# Tuning a minibinder against a TPP-binding domain

The target was a bacterial thiamine pyrophosphate enzyme N-terminal TPP-binding domain-containing protein.

Target sequence: MKAAEAIIQCLQEEKVKIVFGYPGVPVGPLYEALRKSGIEHILVRHEQASGHSASGYARATRSIGVCIATSGPGAINLITGIATAYADSIPMIAITGQVRTDLIGKDVFQEADIIGATDSFTKHSYLVKDAKDIPRIMKEAFYIAKTGRPGPALVDIPLDIQNTEIEFEYPSE

Starting binder: MKKFEEMTEKEQENYIFYRLQGIDYENPENVTESTYEIMEMIKSDFDSDEEFVKFWGAIVQKADKENQ

In silico complex, binder last:
């Protein structure tokens, strides 16, 4: 399956019912997989609303919130929701699109160092460099967000990684 | 306290406000200018207060039943 489909299947394995987000080209494959999945996608009108709505969902349901943003300014617009969730110990998964792996660090259009920008406001932030790591990374992100002092975890996924074919097996632990 | 379905729409909106912010109704000093700004941003996804209350009201009512 494509890595984008594997990410969505990880959300299904974690019993995620609702995702808040605003689409963009760097998350196109992820949004295509989400559209097919039966997970409810709430289209926000402002990317800042995505993080705050995911946090609000987690607070109201005592479960985990999930938000999606595109790369660059889109990902940066999640920061206020992430920082608030961190301060208030709210479990959240933030999924961001990223430029292709061969373009990272070259200051290309829509590149932002979201990992560096969120380091102080997440329990952990992941850059996916190998599509085969997705089941492990997603399992770890959900575990870290929910356990100990709950808080946000961020998973940044390059566009070429989203289109890579992998064999999917979700960890049991 | 009233059941959610017995509240007026304005009371329902206020209840949702506290629930989405994680603010204890009995500790109103935690309400700040930023909590209003965050709430307005969340509400901006809806064409009316009625649609906002319908969507988030269903979520909070379901959560209340599951926590009993």

All structures and binding outcomes here were predicted by computation, and none was measured in an experiment.

## 1. I42E

Binder I42, on helix 2, rested against target H52 and S53. Modeling suggested that I42E loosened binding relative to the starting design, which remained the baseline. The variant could not be placed reliably on the target. Burying a carboxylate where a hydrocarbon had been was probably costly.

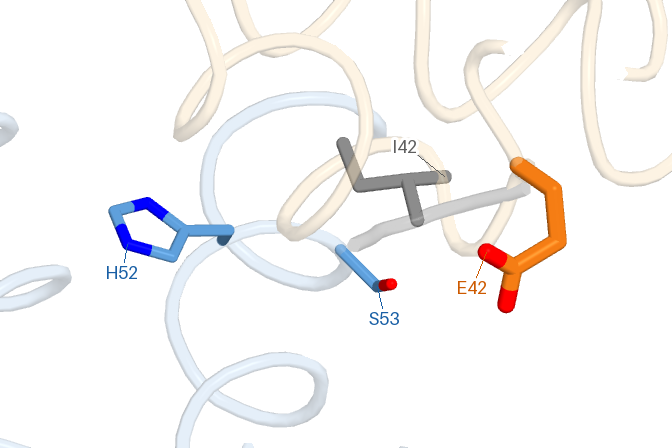
I42E overlaid on the earlier pose, with the old side chain gray, the new one orange, and target H52 and S53 blue. Each close-up shows one of several predicted models, with close polar atoms joined by dashes; the text counts only contacts that most of the models share.

## 2. Q21F+I38D+W56M

Binder Q21, on helix 1, made a backbone hydrogen bond to target R59. On helix 2, I38 touched target H52, while W56 on helix 3 covered target F20, S53 and Y57. The predicted advantage went to the baseline. No dependable pose emerged, so the contacts could not show which change was responsible.

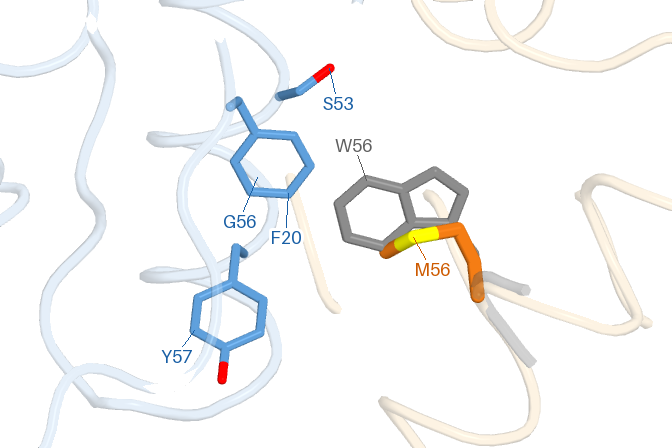
W56M overlaid on the earlier pose, beside target F20, S53, G56 and Y57.

## 3. I38V+D45F+D47E

Binder I38 leaned on target H52. Further along helix 2, D45 touched target V44 and hydrogen-bonded to the backbone of target R45, which formed a salt bridge with binder loop residue D47. The variant was predicted to bind less strongly. Its placement was uncertain, though disturbing both partners of R45 was a plausible cause.

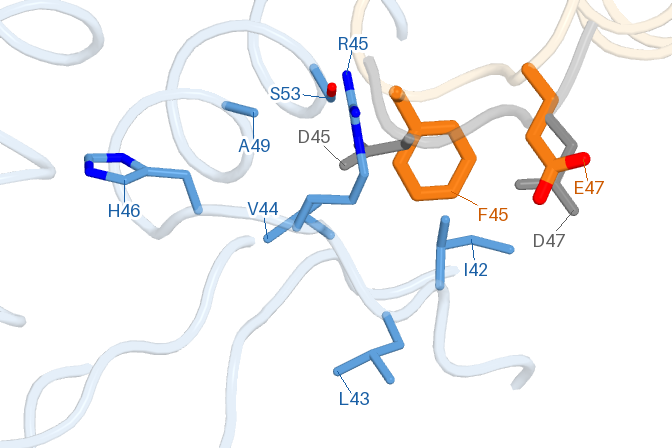
D45F and D47E near target V44, R45 and H46.

## 4. M41S

Binder M41, on helix 2, lay across target Q48, A49 and H52. In the M41S variant, predicted recognition was essentially intact, and the baseline was kept. Serine hydrogen-bonded to the backbone of target A49, perhaps offsetting the lost packing.

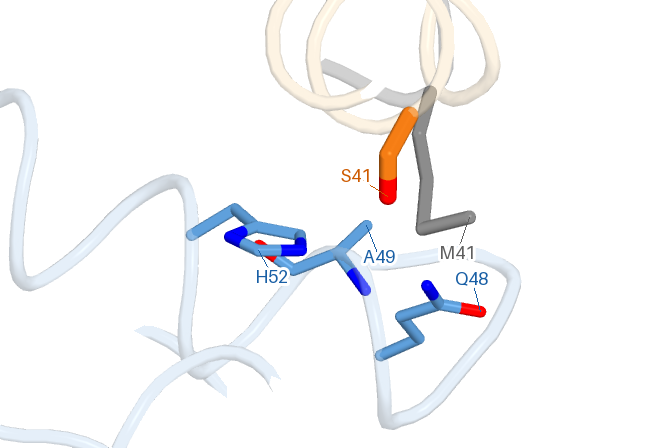
M41S beside target Q48, A49 and H52.

## 5. L20Y

Binder L20, on helix 1, sat against target G56. The calculation suggested that L20Y weakened binding, and it gave no trustworthy pose. Glycine lets a neighboring side chain come close to a helix backbone, and tyrosine's rigid ring may have been too bulky for that space.

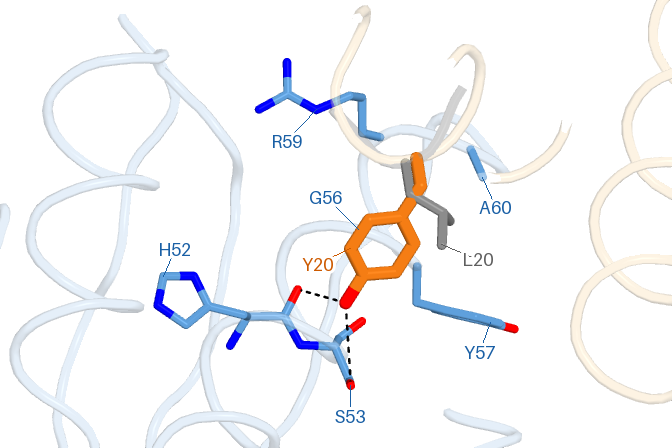
L20Y near target S53, G56, Y57 and A60.

## 6. L20M

The same binder leucine facing target G56 became methionine. Predicted binding favored the variant, which became the baseline. M20 kept the G56 contact and made a backbone hydrogen bond to target R59, while binder Q21 lost its own. Binder W56 also reached G56. A flexible, unbranched hydrophobic chain probably fitted this spot better than leucine or tyrosine.

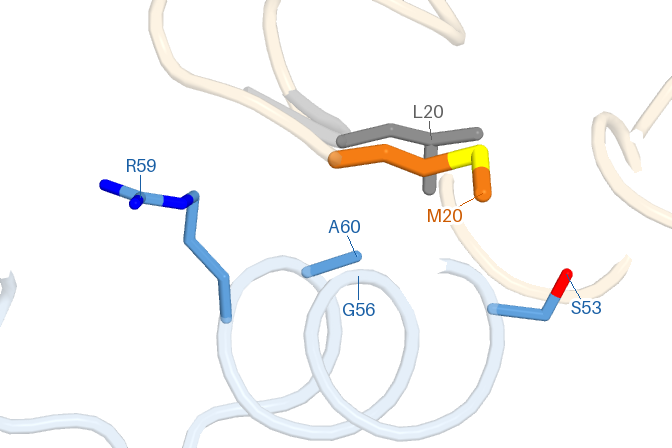
L20M beside target S53, G56, R59 and A60.

## 7. I59R

Binder I59, on helix 3, contacted target Y57. The I59R variant was expected to bind less strongly and was dropped. Arginine traded that contact for a salt bridge with target E40. Binder Q21 regained its hydrogen bond to target R59, and binder W56 lost target G56. The new ion pair apparently did not repay the lost packing here.

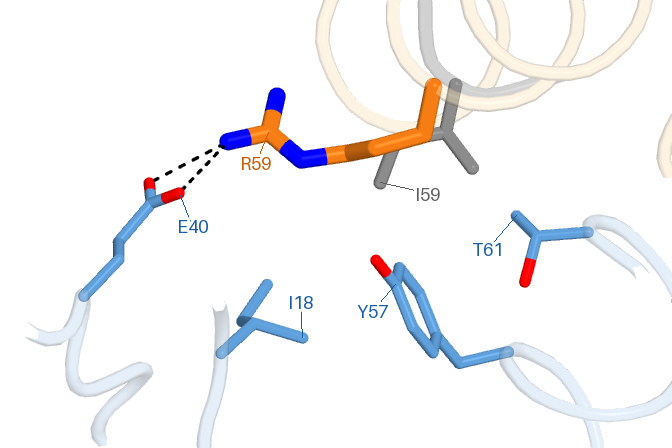
I59R among target I18, E40, Y57 and T61.

## 8. M41R+F55W+I59V

Binder M41 touched target Q48. On helix 3, F55 lay against target I18 and I42, and I59 against target Y57. Modeled recognition was far poorer in this variant, with no credible pose. A larger ring might have crowded the target's strands, but the added charge or the shorter valine could equally have mattered.

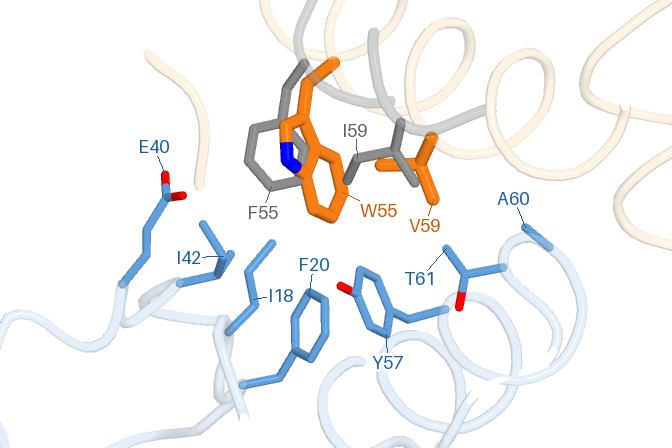
F55W and I59V overlaid on the earlier pose, near target I18, I42 and Y57.

## 9. Q21F

In the baseline, binder Q21 only grazed target R59. The modeled complex suggested that Q21F tightened binding, and it was carried forward with L20M. The ring settled against target H52 and G56, although binder W56 lost its G56 contact. The likely gain came from turning an almost idle polar side chain into a packing surface.

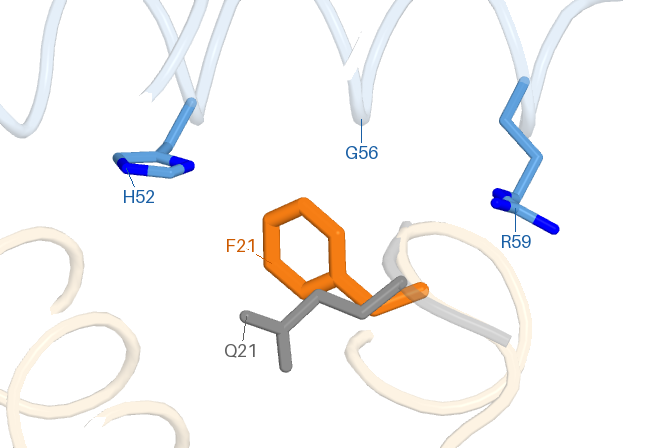
Q21F beside target H52, G56 and R59.

## 10. I38D+D45R+W56M

Binder I38 met target H52, D45 held target V44 and the R45 backbone, and W56 covered target F20 and Y57. The baseline had a large predicted advantage, and the variant found no reliable placement. Lost hydrophobic packing and a positive charge beside target R45 were both possible causes.

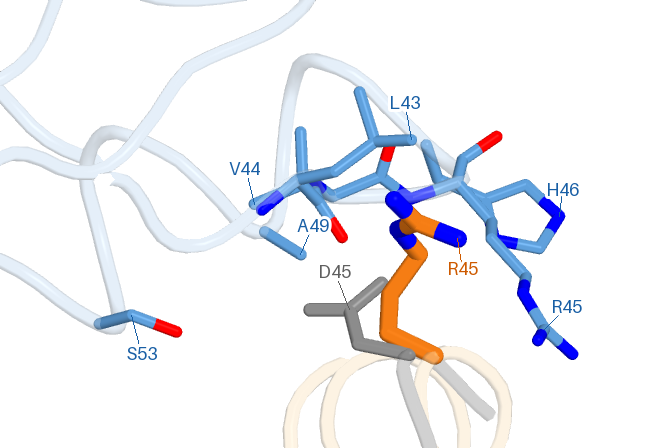
D45R overlaid on the earlier pose, near target V44, R45 and H46.

## 11. M20Y+I38D+W56M

Binder M20 touched target G56 and made a backbone hydrogen bond to target R59. Binder I38 contacted target H52, and W56 target F20 and Y57. This variant was predicted to bind far less strongly, and its pose was unresolved. Tyrosine had already fared poorly at position 20. Every variant containing I38D+W56M had also lost, though those two changes were never separated.

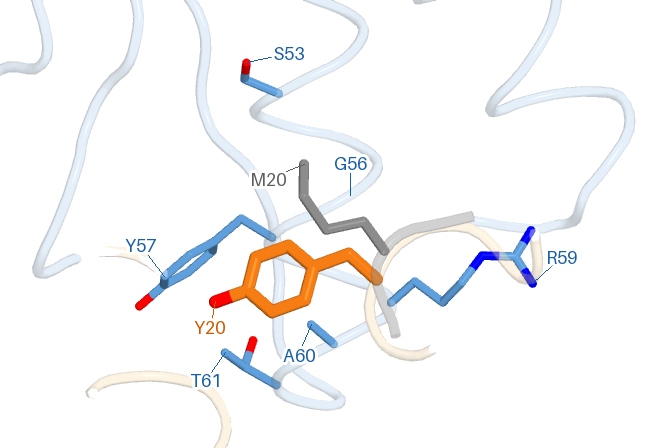
M20Y overlaid on the earlier pose, near target G56, R59 and A60.

## 12. I42R

Binder I42 rested on target H52. In the I42R variant, computed recognition was far poorer. Yet arginine contacted target H52 and S53 and hydrogen-bonded to S53 and the A49 backbone, while binder M41 lost target H46. These contacts did not explain so large a drop. As with glutamate, stripping water from a charged group probably cost more than it returned.

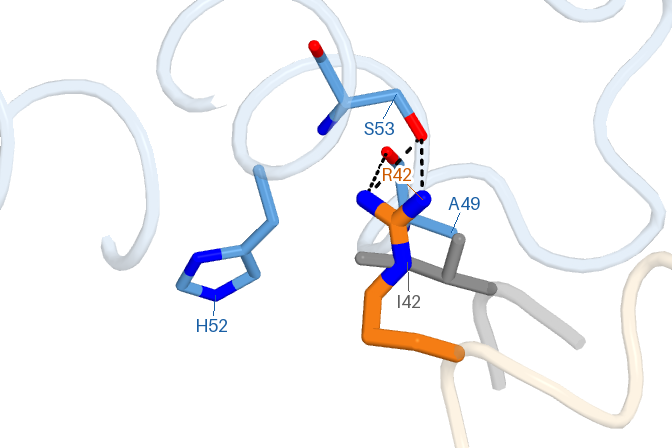
I42R beside target A49, H52 and S53.

## 13. S44D+I59R+V60I

Binder S44, on helix 2, hydrogen-bonded to target H46. On helix 3, I59 touched target I18 and Y57, and V60 just brushed target A60. The predicted advantage went to the variant, and all three changes entered the baseline.

D44 kept the hydrogen bond to target H46, packed against it, and added a backbone hydrogen bond to target R45. Binder R59 paired with target E40, and the larger I60 rested on target A60. Binder F55 also picked up target I18, and binder N67 hydrogen-bonded to the backbone of target T61. Since I59R alone had lost in an earlier background, S44D, V60I or the combination probably supplied the gain.

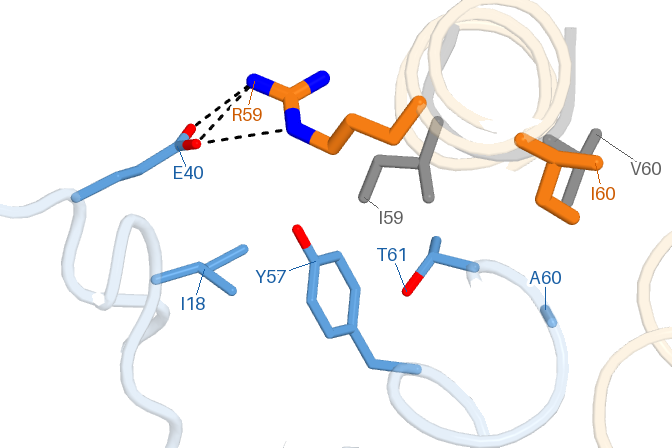
I59R and V60I near target E40, Y57 and A60.

## 14. M20R+D44E+F55R

Binder M20 faced target G56, D44 engaged target R45 and H46, and F55 covered target I18 and I42. Modeling suggested that these changes greatly loosened binding, leaving no convincing pose. Placing two arginines at nonpolar contacts was a likely cause, although the longer acid at position 44 may have contributed.

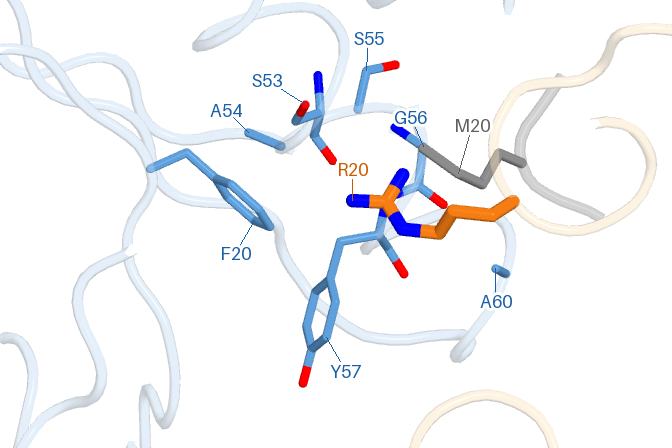
M20R overlaid on the earlier pose, near target S53, G56 and A60.

## 15. M20E

Binder M20, against target G56, became glutamate. The variant was expected to bind far less strongly and could not be positioned with confidence. Glycine offers no countercharge, so the carboxylate would probably have shed water with little compensation.

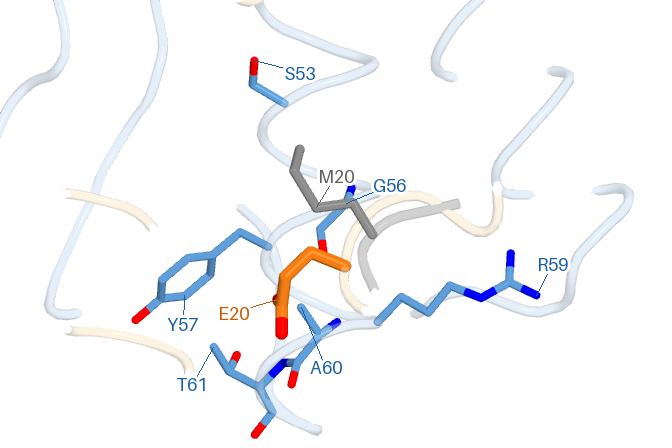
M20E overlaid on the earlier pose, near target G56, Y57 and A60.

## 16. F21Y+D45M+W56L

Binder F21 lay on target H52 and G56, D45 held target V44 and the R45 backbone, and W56 met target F20 and Y57. Predicted recognition was poorer in the variant.

Y21 kept target G56 and hydrogen-bonded to the H52 backbone. M45 spread across target F20, I42, V44 and S53 but gave up the R45 hydrogen bond, and L56 scarcely reached target Y57. Binder I42, F55 and R59 gained packing, while binder N67 lost its hydrogen bond. Losing the tryptophan ring and those polar anchors may have outweighed the new contacts.

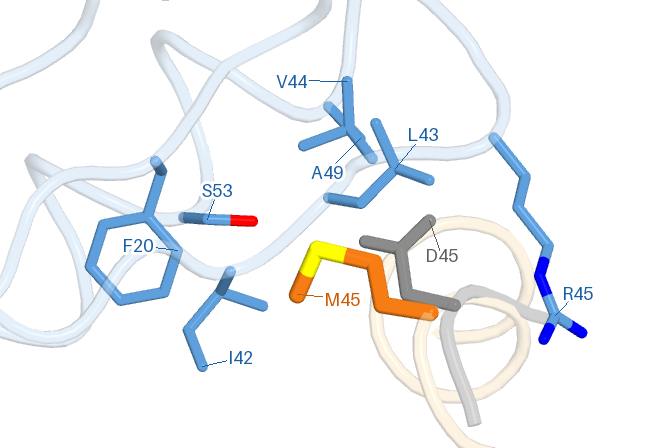
D45M among target F20, I42, V44, R45 and S53.

## The final design and the target's preferences

The best design came from variant 13 and carried L20M+Q21F+S44D+I59R+V60I. It was predicted to bind far better than the start, with a confidently modeled interface.

Final binder: MKKFEEMTEKEQENYIFYRMFGIDYENPENVTESTYEIMEMIKDDFDSDEEFVKFWGARIQKADKENQ

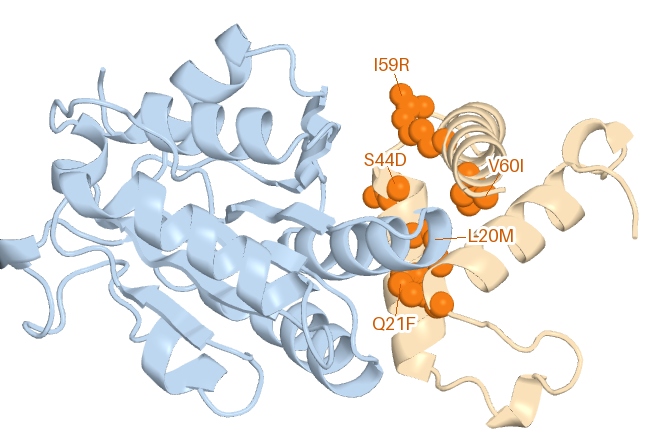
The final complex, with the target pale blue, the binder pale orange, and side chains that differ from the start as orange spheres.

The predictions favored hydrophobic cover over the target helix bearing H52, G56 and Y57. The clearest gains were a flexible methionine at binder position 20 and a phenylalanine at 21. Binder I38, I42, W56 and I60 extended that surface, and F55 reached the target's strands, although of these only I42 was changed alone. Position 41 tolerated serine.

The favored design also set binder acids D44, D45 and D47 against the target's V44–H46 loop, though these were varied only in combinations. Binder R59 paired with target E40, but that change was unfavorable by itself.

The predictions argued against either charge at binder position 42, against tyrosine or glutamate at 20 and, less certainly, against shrinking W56 or putting an acid at 38. Extra hydrogen bonds and salt bridges did not reliably improve predicted binding when they displaced a well-packed hydrophobic side chain.